# Fitting an antibody to a choice-of-anchor D domain

The surface this antibody covers is a stretch of beta strands rich in threonine and glycine, bordered by loops and a short helix where acidic residues sit close to lysines. It belongs to a choice-of-anchor D domain-containing protein from Caldicellulosiruptor morganii. Every structure and binding effect described here is computed, and none is a laboratory measurement.

The target: MKSFRHNQHKQKNVNFGTVSIGNTYKKTITISNSGSANLKISAATIGGTDTDEFSFEANKVINKILKPKEKISFNVILKPKTRGTKSAYITITSNDINKKSKITLSAKVK

The starting antibody Fv, heavy and light variable domains: VH: DVKLVESGGGLVKLGGSLKLSCAASGFIYVYPYMSWVRQTPEKRLELVAVINIALDETYYPDTVKGRFTISRDNAQNTLYLQMSSLKSEDTALYYCARIPPGGGKKANYWGQGTTLTVSS VL: DVVMTQTPLSLPVSLGDQASISCRSSQSLLHSGRNTYVHWYLQKPGQSPKLLIYKVSLRASGVPDRFSGSGSGTDFTLKISRVEAEDLGVYFCSQALEYPETFGGGTKLEIK

The predicted pose of the binder on its target:
Amino acid sequence: MKSFRHNQHKQKNVNFGTVSIGNTYKKTITISNSGSANLKISAATIGGTDTDEFSFEANKVINKILKPKEKISFNVILKPKTRGTKSAYITITSNDINKKSKITLSAKVK
Amino acid sequence: DVKLVESGGGLVKLGGSLKLSCAASGFIYVYPYMSWVRQTPEKRLELVAVINIALDETYYPDTVKGRFTISRDNAQNTLYLQMSSLKSEDTALYYCARIPPGGGKKANYWGQGTTLTVSS
Amino acid sequence: DVVMTQTPLSLPVSLGDQASISCRSSQSLLHSGRNTYVHWYLQKPGQSPKLLIYKVSLRASGVPDRFSGSGSGTDFTLKISRVEAEDLGVYFCSQALEYPETFGGGTKLEIK
Repeated sequence: MKSFRHNQHKQKNVNFGTVSIGNTYKKTITISNSGSANLKISAATIGGTDTDEFSFEANKVINKILKPKEKISFNVILKPKTRGTKSAYITITSNDINKKSKITLSAKVK
Repeated sequence: DVKLVESGGGLVKLGGSLKLSCAASGFIYVYPYMSWVRQTPEKRLELVAVINIALDETYYPDTVKGRFTISRDNAQNTLYLQMSSLKSEDTALYYCARIPPGGGKKANYWGQGTTLTVSS
Repeated sequence: DVVMTQTPLSLPVSLGDQASISCRSSQSLLHSGRNTYVHWYLQKPGQSPKLLIYKVSLRASGVPDRFSGSGSGTDFTLKISRVEAEDLGVYFCSQALEYPETFGGGTKLEIK
């Protein structure tokens, strides 16, 4: 059997729940290599409609190489600006067989 | 800060083709959307193409669908607009832009534009 | 596509005047639980458009507080409380809720 790479993030959906304007909220995402060959993350982006209210620690993710069973963690940050339901997504691009993986971000701002 | 510089505009005959380029520099944001927006001689603004470079997804309004193609070169950080079957109504100043749907200055950048003139 | 109709097309003012620009959408931009993605841009002479107001009422970075936006549903307004020379140019509204993003026809703010 030839070696495989497998990008596995624990949270496919990151829900901040109900939050308030004026505060900053964080959640941690962990990416692990459950395969038997090195996993290289070549890009990480944030898209969707509410990208002005979400951010993430891109420098901890982009260009990282994970050996088998290695993990990395990074924060997603929400700074709410307006009331309403918020949505965005992070796309991780790697040399995994599923080259692009998506993490949805959501919140309801009161 | 991001700088966007368009080039490749010029005079083209009806039915002709032209490829516009947009060089991006100072790119420090991880925002994946890039757009082409044109401003007509009447000063109207019209979105003509969008690419989500993270998902390799594109969108075109019906007015240009099938005639315009947005693409990018990952190695050169360059956005393109390939235009064909050009019509007189395609005469415009073409901007390369990053226009997030949710707004916000950090991800809202426009170049200075490049002019396409379509002649008969 | 959503049509955004701006009025007036031309708005002559004296410096120090209050100015008001209207933008009406062809359909309601009200969505349950979601923001209204109506934006305002200023294009100064010889320049590209720059974001001024986003999500109806939020000022972009560096935009003075004499600019304010309001509205909901189909009717949106940009107000300038005291017009300065640097405010002259063409104002555009846009909507980015229904794809494709569409722009109003523009309002030229100019000195009487």

Numbering runs sequentially along each chain instead of following an antibody scheme. Binder residues are marked heavy or light, and residues without a chain name belong to the target. Each design is built on the current lead, initially the starting antibody, and compared with it.

## The heavy-chain loops and the target's strands

The first design combines heavy V30Q, Y33I and D56S with light G33A. Heavy Val30 pairs its backbone with Ile46 and rests on Phe56, heavy Tyr33 covers Gly47 and hydrogen-bonds to Tyr89 and the Gly48 backbone, and heavy Asp56 grazes Lys100. Light Gly33 bonds through its backbone to Thr85. The predicted binding is far inferior to the current lead's, and no reliable pose emerges. Isoleucine cannot make tyrosine's hydroxyl bonds, though any of these swaps could contribute.

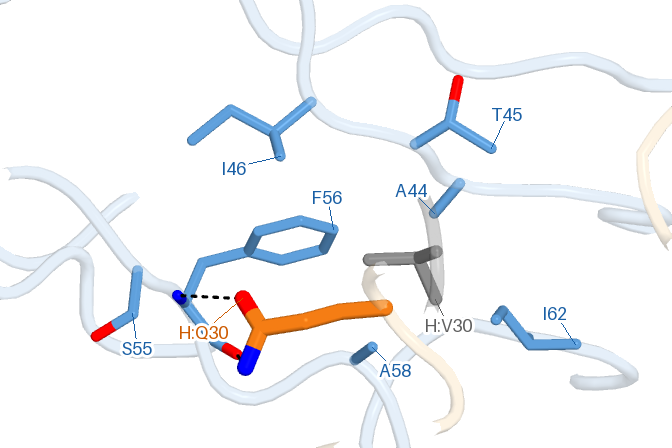
Heavy V30Q near target Ile46 and Phe56, with the old side chain gray, the new one orange and target residues blue. Here and below, any dashes link polar atoms that lie close in one sampled model; the discussion ignores those that don't recur across predictions.

Next comes heavy Y31D alone, replacing a ring that lies against Thr51. The computed effect on binding is negative, and the placement becomes uncertain. Aspartate probably covers too little surface, and it brings negative charge toward an already acidic patch.

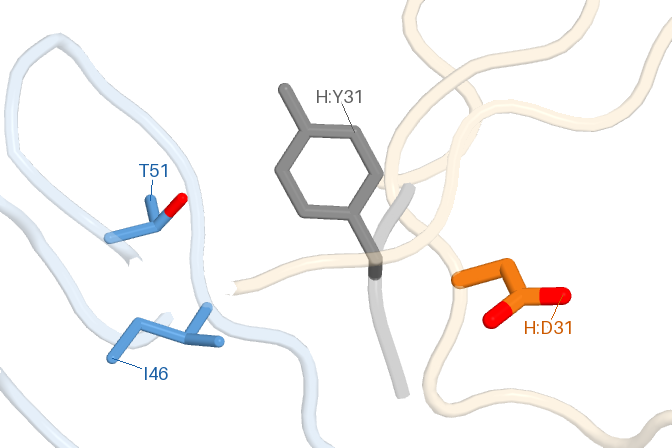
Heavy Y31D beside target Ile46 and Thr51.

Heavy P32N, Y33L and I53H arrive together. Heavy Pro32 sits on Thr45 and Gly47, heavy Tyr33 bonds to Gly48 and Tyr89, and heavy Ile53 only brushes Lys100. The trio is predicted to be a major setback, with no dependable pose. Losing the tyrosine is again a plausible cause, but it is not tested separately.

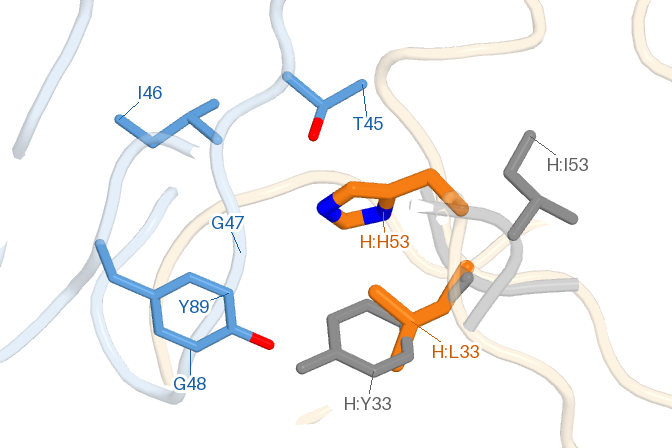
Heavy I53H and Y33L, laid onto the earlier pose, near target Gly47, Gly48 and Tyr89.

Another design pairs heavy L55S and G102H with light Y37N. Heavy Leu55 leans on Tyr89, heavy Gly102 makes a backbone bond with Thr49, and light Tyr37 hydrogen-bonds to Asp50. The modelled interaction suffers badly, and the antibody cannot be placed with confidence. Serine and asparagine may fall short of their partners, while histidine may crowd a close backbone approach.

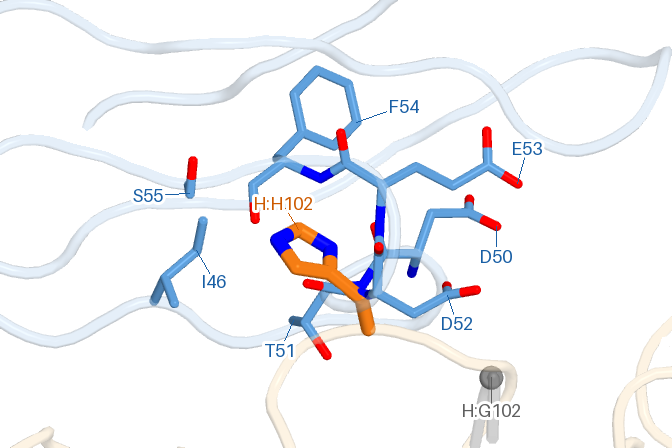
Heavy G102H, laid onto the earlier pose, near target Asp50, Thr51 and Asp52.

Now take heavy P32W and A54H with light R34H and N35H. Heavy Pro32 lies on Thr45 and Gly47, while heavy Ala54 nestles against Thr45 and Thr91 and bonds through its backbone to Lys100. Light Arg34 skims Thr49 and Thr85, and light Asn35 bonds to Thr82 and Lys86. This antibody is predicted to bind less tightly, and its pose is unresolved. Large rings may not fit where proline and alanine sit close to the strands.

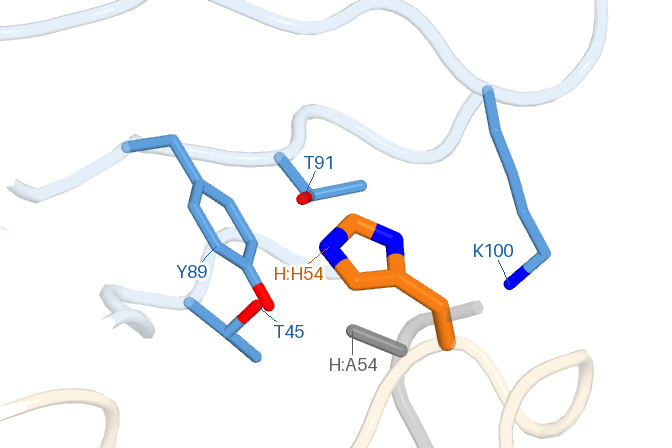
Heavy A54H, laid onto the earlier pose, near target Thr45, Tyr89, Thr91 and Lys100.

## CDR-H3 and the light-chain rim

Heavy A107G removes a methyl group from a CDR-H3 residue with no lasting target contact. Predicted binding is on par with the current lead, which stays in place. Glycine makes no steady contact either, which probably explains the indifference.

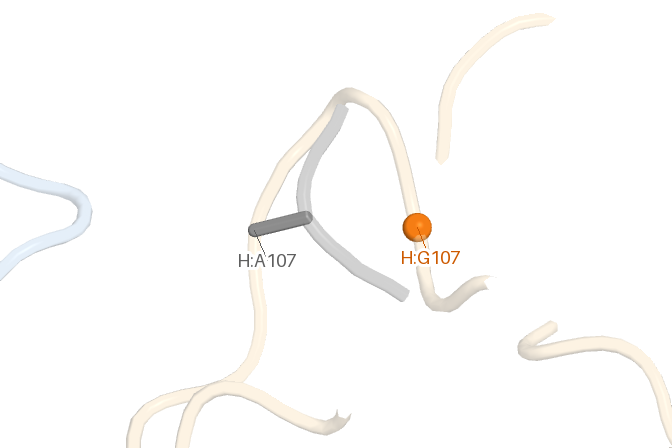
Heavy A107G, with the old binder laid onto the new pose and no target residue close enough to draw.

The following design combines heavy P32N and A107G with light R34G and Y99L. Heavy Pro32 rests on Thr45 and Gly47, light Arg34 grazes Thr49 and Thr85, and neither heavy Ala107 nor light Tyr99 holds the target. The computed effect is positive, and all four swaps enter the current lead.

Heavy Asn32 hydrogen-bonds to Thr45, pairs backbones with Ile46 and lies against Ile46 and Gly47. Light Gly34 brushes Arg83, and light Asn35 gains a bond to the Thr85 backbone. In exchange, heavy Tyr33 lets go of Gly48, heavy Ala54 of Thr45 and heavy Leu55 of Tyr89. The new polar bonds may help, as may removing an arginine near Arg83 and Lys86, but no single swap can take the credit.

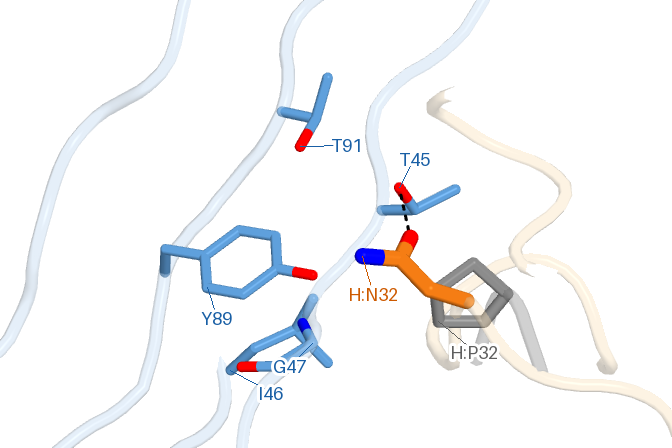
Heavy P32N against target Thr45, Ile46 and Gly47.

On this new background come heavy Y33T and light G33N and Y54P. Heavy Tyr33 bonds to Tyr89, light Gly33 pairs backbones with Thr85, and light Tyr54 lightly touches Asp52 and Lys81. The set is a large predicted setback, leaving no trustworthy pose. Threonine may not reach Tyr89, the light loop may need glycine's compactness, and proline could distort the framework.

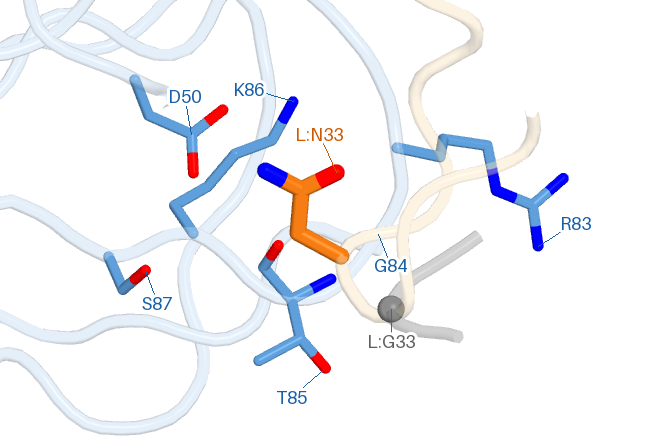
Light G33N, laid onto the earlier pose, near target Gly84, Thr85 and Lys86.

## CDR-H1 and its neighbours

Heavy N32P and light L99Y restore starting residues, joined by heavy N52D. Heavy Asn32 bonds to Thr45 and Ile46, heavy Asn52 bonds to Tyr89, and light Leu99 has no steady partner. The modelled interaction is essentially unaffected, so the current lead stays.

Heavy Pro32 lies across Thr45, Ile46 and Gly47, and heavy Asp52 keeps the Tyr89 bond. Heavy Ala54 and Leu55 recover their lost packing, while light Asn35 releases Thr82. Packing seems able to stand in for asparagine's hydrogen bonds on this strand.

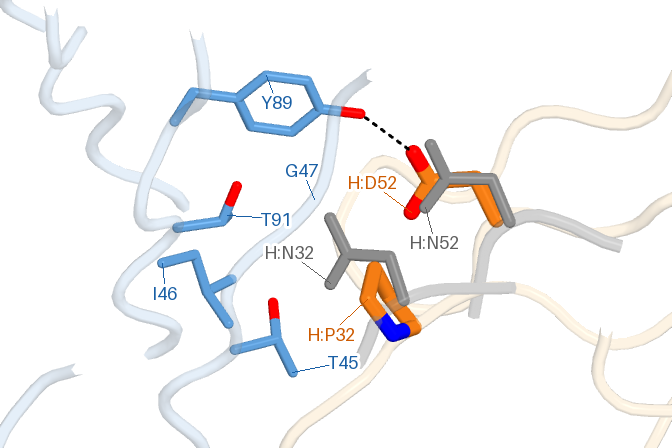
Heavy N32P and N52D near target Thr45, Ile46, Gly47 and Tyr89.

Heavy Y31I, N32S and D56E come next, with light Y37F. Heavy Tyr31 covers Thr51, heavy Asn32 bonds to Thr45 and Ile46, and heavy Asp56 skims Lys100. Light Tyr37 rests on Thr49 and bonds to Asp50. The antibody is expected to bind far less tightly, and no convincing pose is found. Phenylalanine lacks the hydroxyl for Asp50, and the smaller CDR-H1 residues may leave gaps.

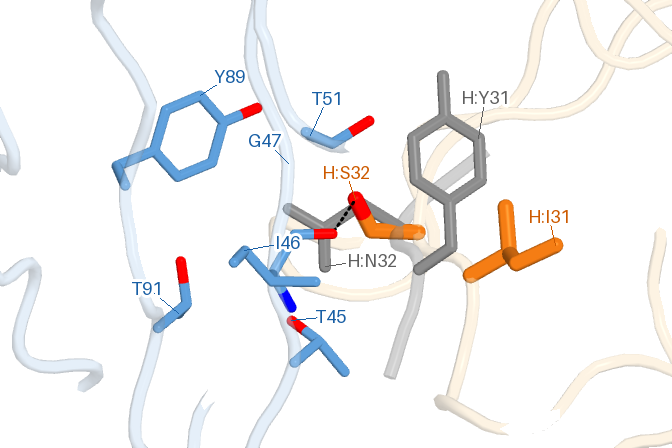
Heavy N32S and Y31I near target Thr45, Ile46 and Thr51.

Then heavy N32P is combined with heavy M34L and light E101R. Heavy Asn32 has its bonds to Thr45 and Ile46, whereas heavy Met34 and light Glu101 make no sustained contact. Predicted binding is far superior to the current lead's, and this design takes over with all three swaps.

Heavy Pro32 spans Thr45, Ile46 and Gly47. Heavy Tyr33 regains Gly48, heavy Ala54 regains Thr45, and heavy Leu55 returns to Tyr89. Proline restored much of this before without an overall gain, so the contacts explain only so much. Heavy Leu34 and light Arg101 stay off the target, but might help through loop support or overall charge.

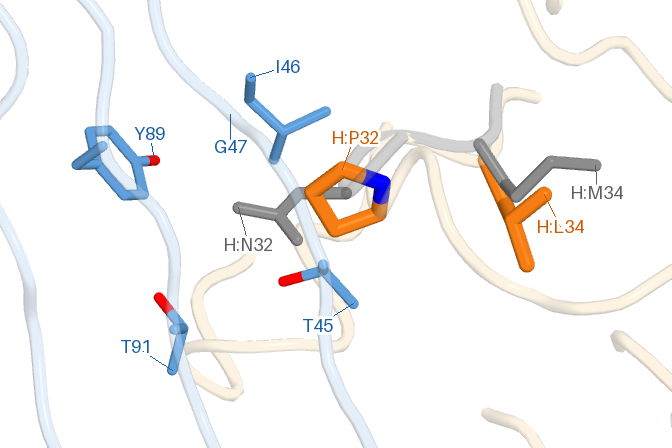
Heavy N32P and M34L near target Thr45, Ile46 and Gly47.

## Around the target's charged patch

The next design carries heavy P32T and G104Y with light K55H and L58D. Heavy Pro32 covers Thr45 through Gly47, and heavy Gly104 grazes Asp52. Light Lys55 forms salt bridges with Asp52 and Glu53 despite nearby Lys86, and light Leu58 leans on Lys81 and Thr82. The computed effect is strongly negative, with no reliable pose. A mostly neutral histidine would weaken the salt bridges, one of several possible causes.

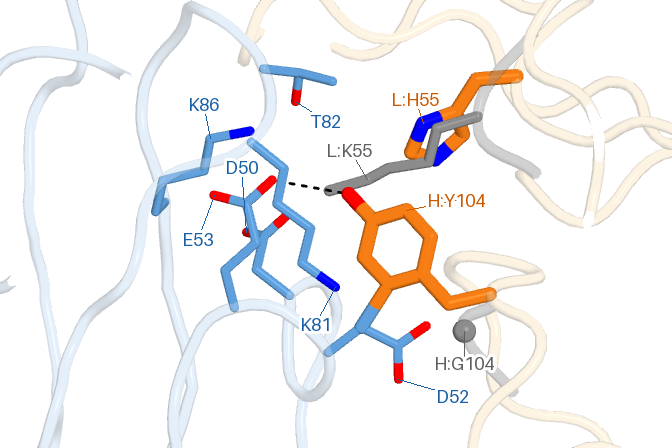
Heavy G104Y and light K55H near target Asp50, Asp52, Glu53 and Lys81.

Heavy I53L and L55R are joined by light Y54W. Heavy Ile53 brushes Lys100, heavy Leu55 sits on Tyr89, and light Tyr54 lies against Asp52 and bonds to Lys81. Together they are a severe predicted setback, and the placement is again uncertain. Tryptophan lacks tyrosine's hydroxyl, and arginine may be a poor substitute for a compact hydrophobic contact.

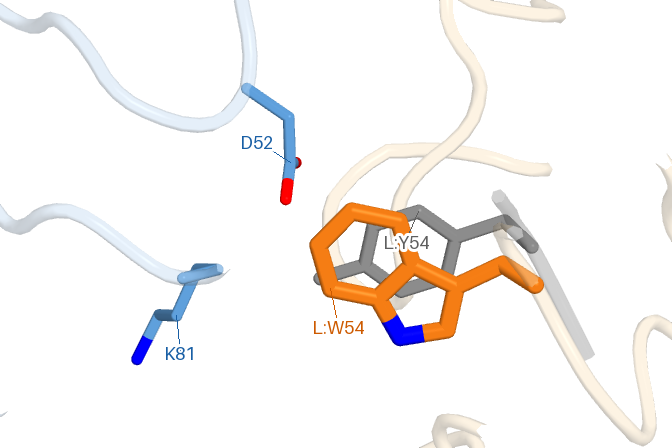
Light Y54W, laid onto the earlier pose, near target Asp52 and Lys81.

Heavy G103A comes with light G34V and Y54R. Heavy Gly103 skims Asp52, light Gly34 skims Arg83, and light Tyr54 contacts both Asp52 and Lys81. The modelled interaction suffers greatly.

Light Arg54 forms a salt bridge with Asp52 but sits near the like-charged Lys81. Light Val34 presses on Arg83, heavy Ala103 has no steady contact, and heavy Asp56 gains a salt bridge to Lys100. Meanwhile, light Gly33 loses its backbone pairing with Thr85, and light Leu58 leaves Lys81. Repulsion and a displaced light loop may outweigh the new bridges.

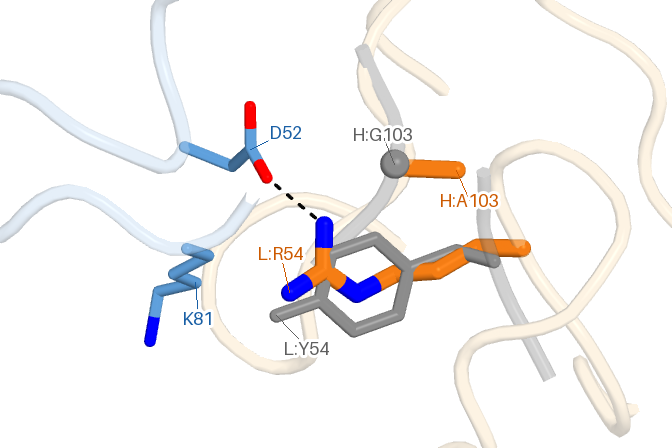
Light Y54R and heavy G103A near target Asp52 and Lys81.

Heavy Y31R alone replaces the ring resting on Ile46 and Thr51. The antibody is predicted to bind much less tightly. Arginine still touches both residues and adds a bond to the Thr51 backbone, while heavy Asp56 bridges to Lys100, so the contacts do not explain the drop. Since aspartate also fares poorly here, the site may prefer a flat, uncharged ring.

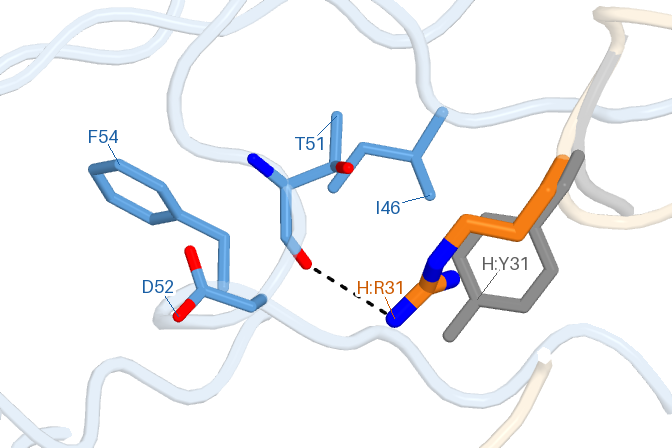
Heavy Y31R near target Ile46, Thr51, Asp52 and Phe54.

Heavy K105E reverses the charge of a CDR-H3 residue with no steady target contact. Its predicted binding is superior to the current lead's, and the swap is kept. Heavy Glu105 only grazes Asp52, but heavy Lys106 now settles against Asp52 and light Tyr37 against Asp50. Heavy Pro32 loses Ile46 and Gly47, and light Asn35 loses Thr82. An acid near Asp52 is no obvious match, so the benefit probably comes indirectly, through a shift in the loop.

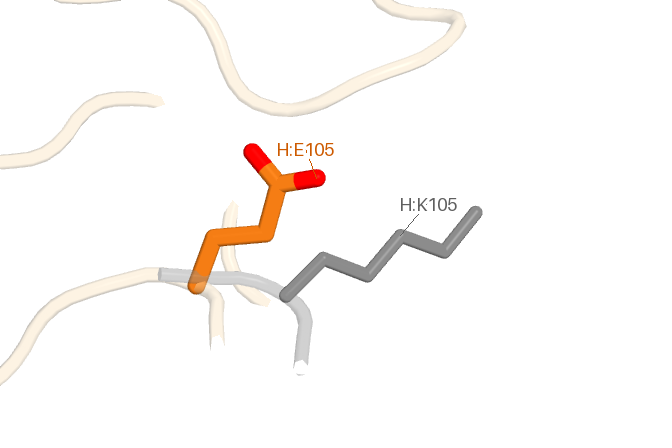
Heavy K105E, with no target residue close enough to draw.

## What this target wants

That last design is the overall best, with a confidently modelled interface and predicted binding far better than the start. It carries heavy M34L, K105E and A107G, and light R34G, Y99L and E101R.

Its sequences: VH: DVKLVESGGGLVKLGGSLKLSCAASGFIYVYPYLSWVRQTPEKRLELVAVINIALDETYYPDTVKGRFTISRDNAQNTLYLQMSSLKSEDTALYYCARIPPGGGEKGNYWGQGTTLTVSS VL: DVVMTQTPLSLPVSLGDQASISCRSSQSLLHSGGNTYVHWYLQKPGQSPKLLIYKVSLRASGVPDRFSGSGSGTDFTLKISRVEAEDLGVYFCSQALELPRTFGGGTKLEIK

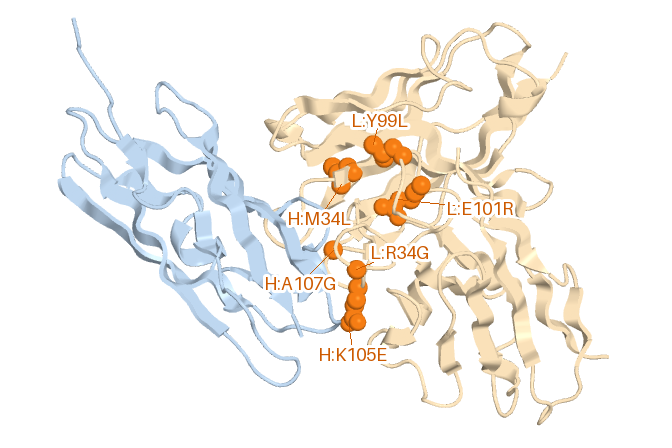
The whole final complex, with the target pale blue, the binder pale orange and side chains that differ from the start as orange spheres.

Along the strands, the predictions favor a close, largely uncharged fit. Heavy Val30 pairs backbones with Ile46, heavy Tyr31 lays a ring against it, and heavy Tyr33 supplies hydrogen bonds to Gly48 and Tyr89. Compact heavy Pro32 and Ala54 suit the threonines, with asparagine also workable at heavy 32, and hydrophobic heavy Leu55 suits Tyr89.

Around the charged patch, they favor a positive light Lys55 facing Asp50, Asp52 and Glu53, with heavy Lys106 against Asp52. The hydroxyls of light Tyr37 and Tyr54 serve Asp50 and Lys81, and light Leu58 covers Lys81 and Thr82. Small light Gly33 and polar light Asn35 hold Thr85 and Lys86.

The predictions argue most directly against a charged residue at heavy 31. They also discourage replacing the other contact tyrosines or adding bulk at the close-fitting glycines, though that evidence comes from combined swaps. Every retained change falls at a position that originally had little or no target contact, so the favored approach is to preserve the anchoring residues and vary their surroundings.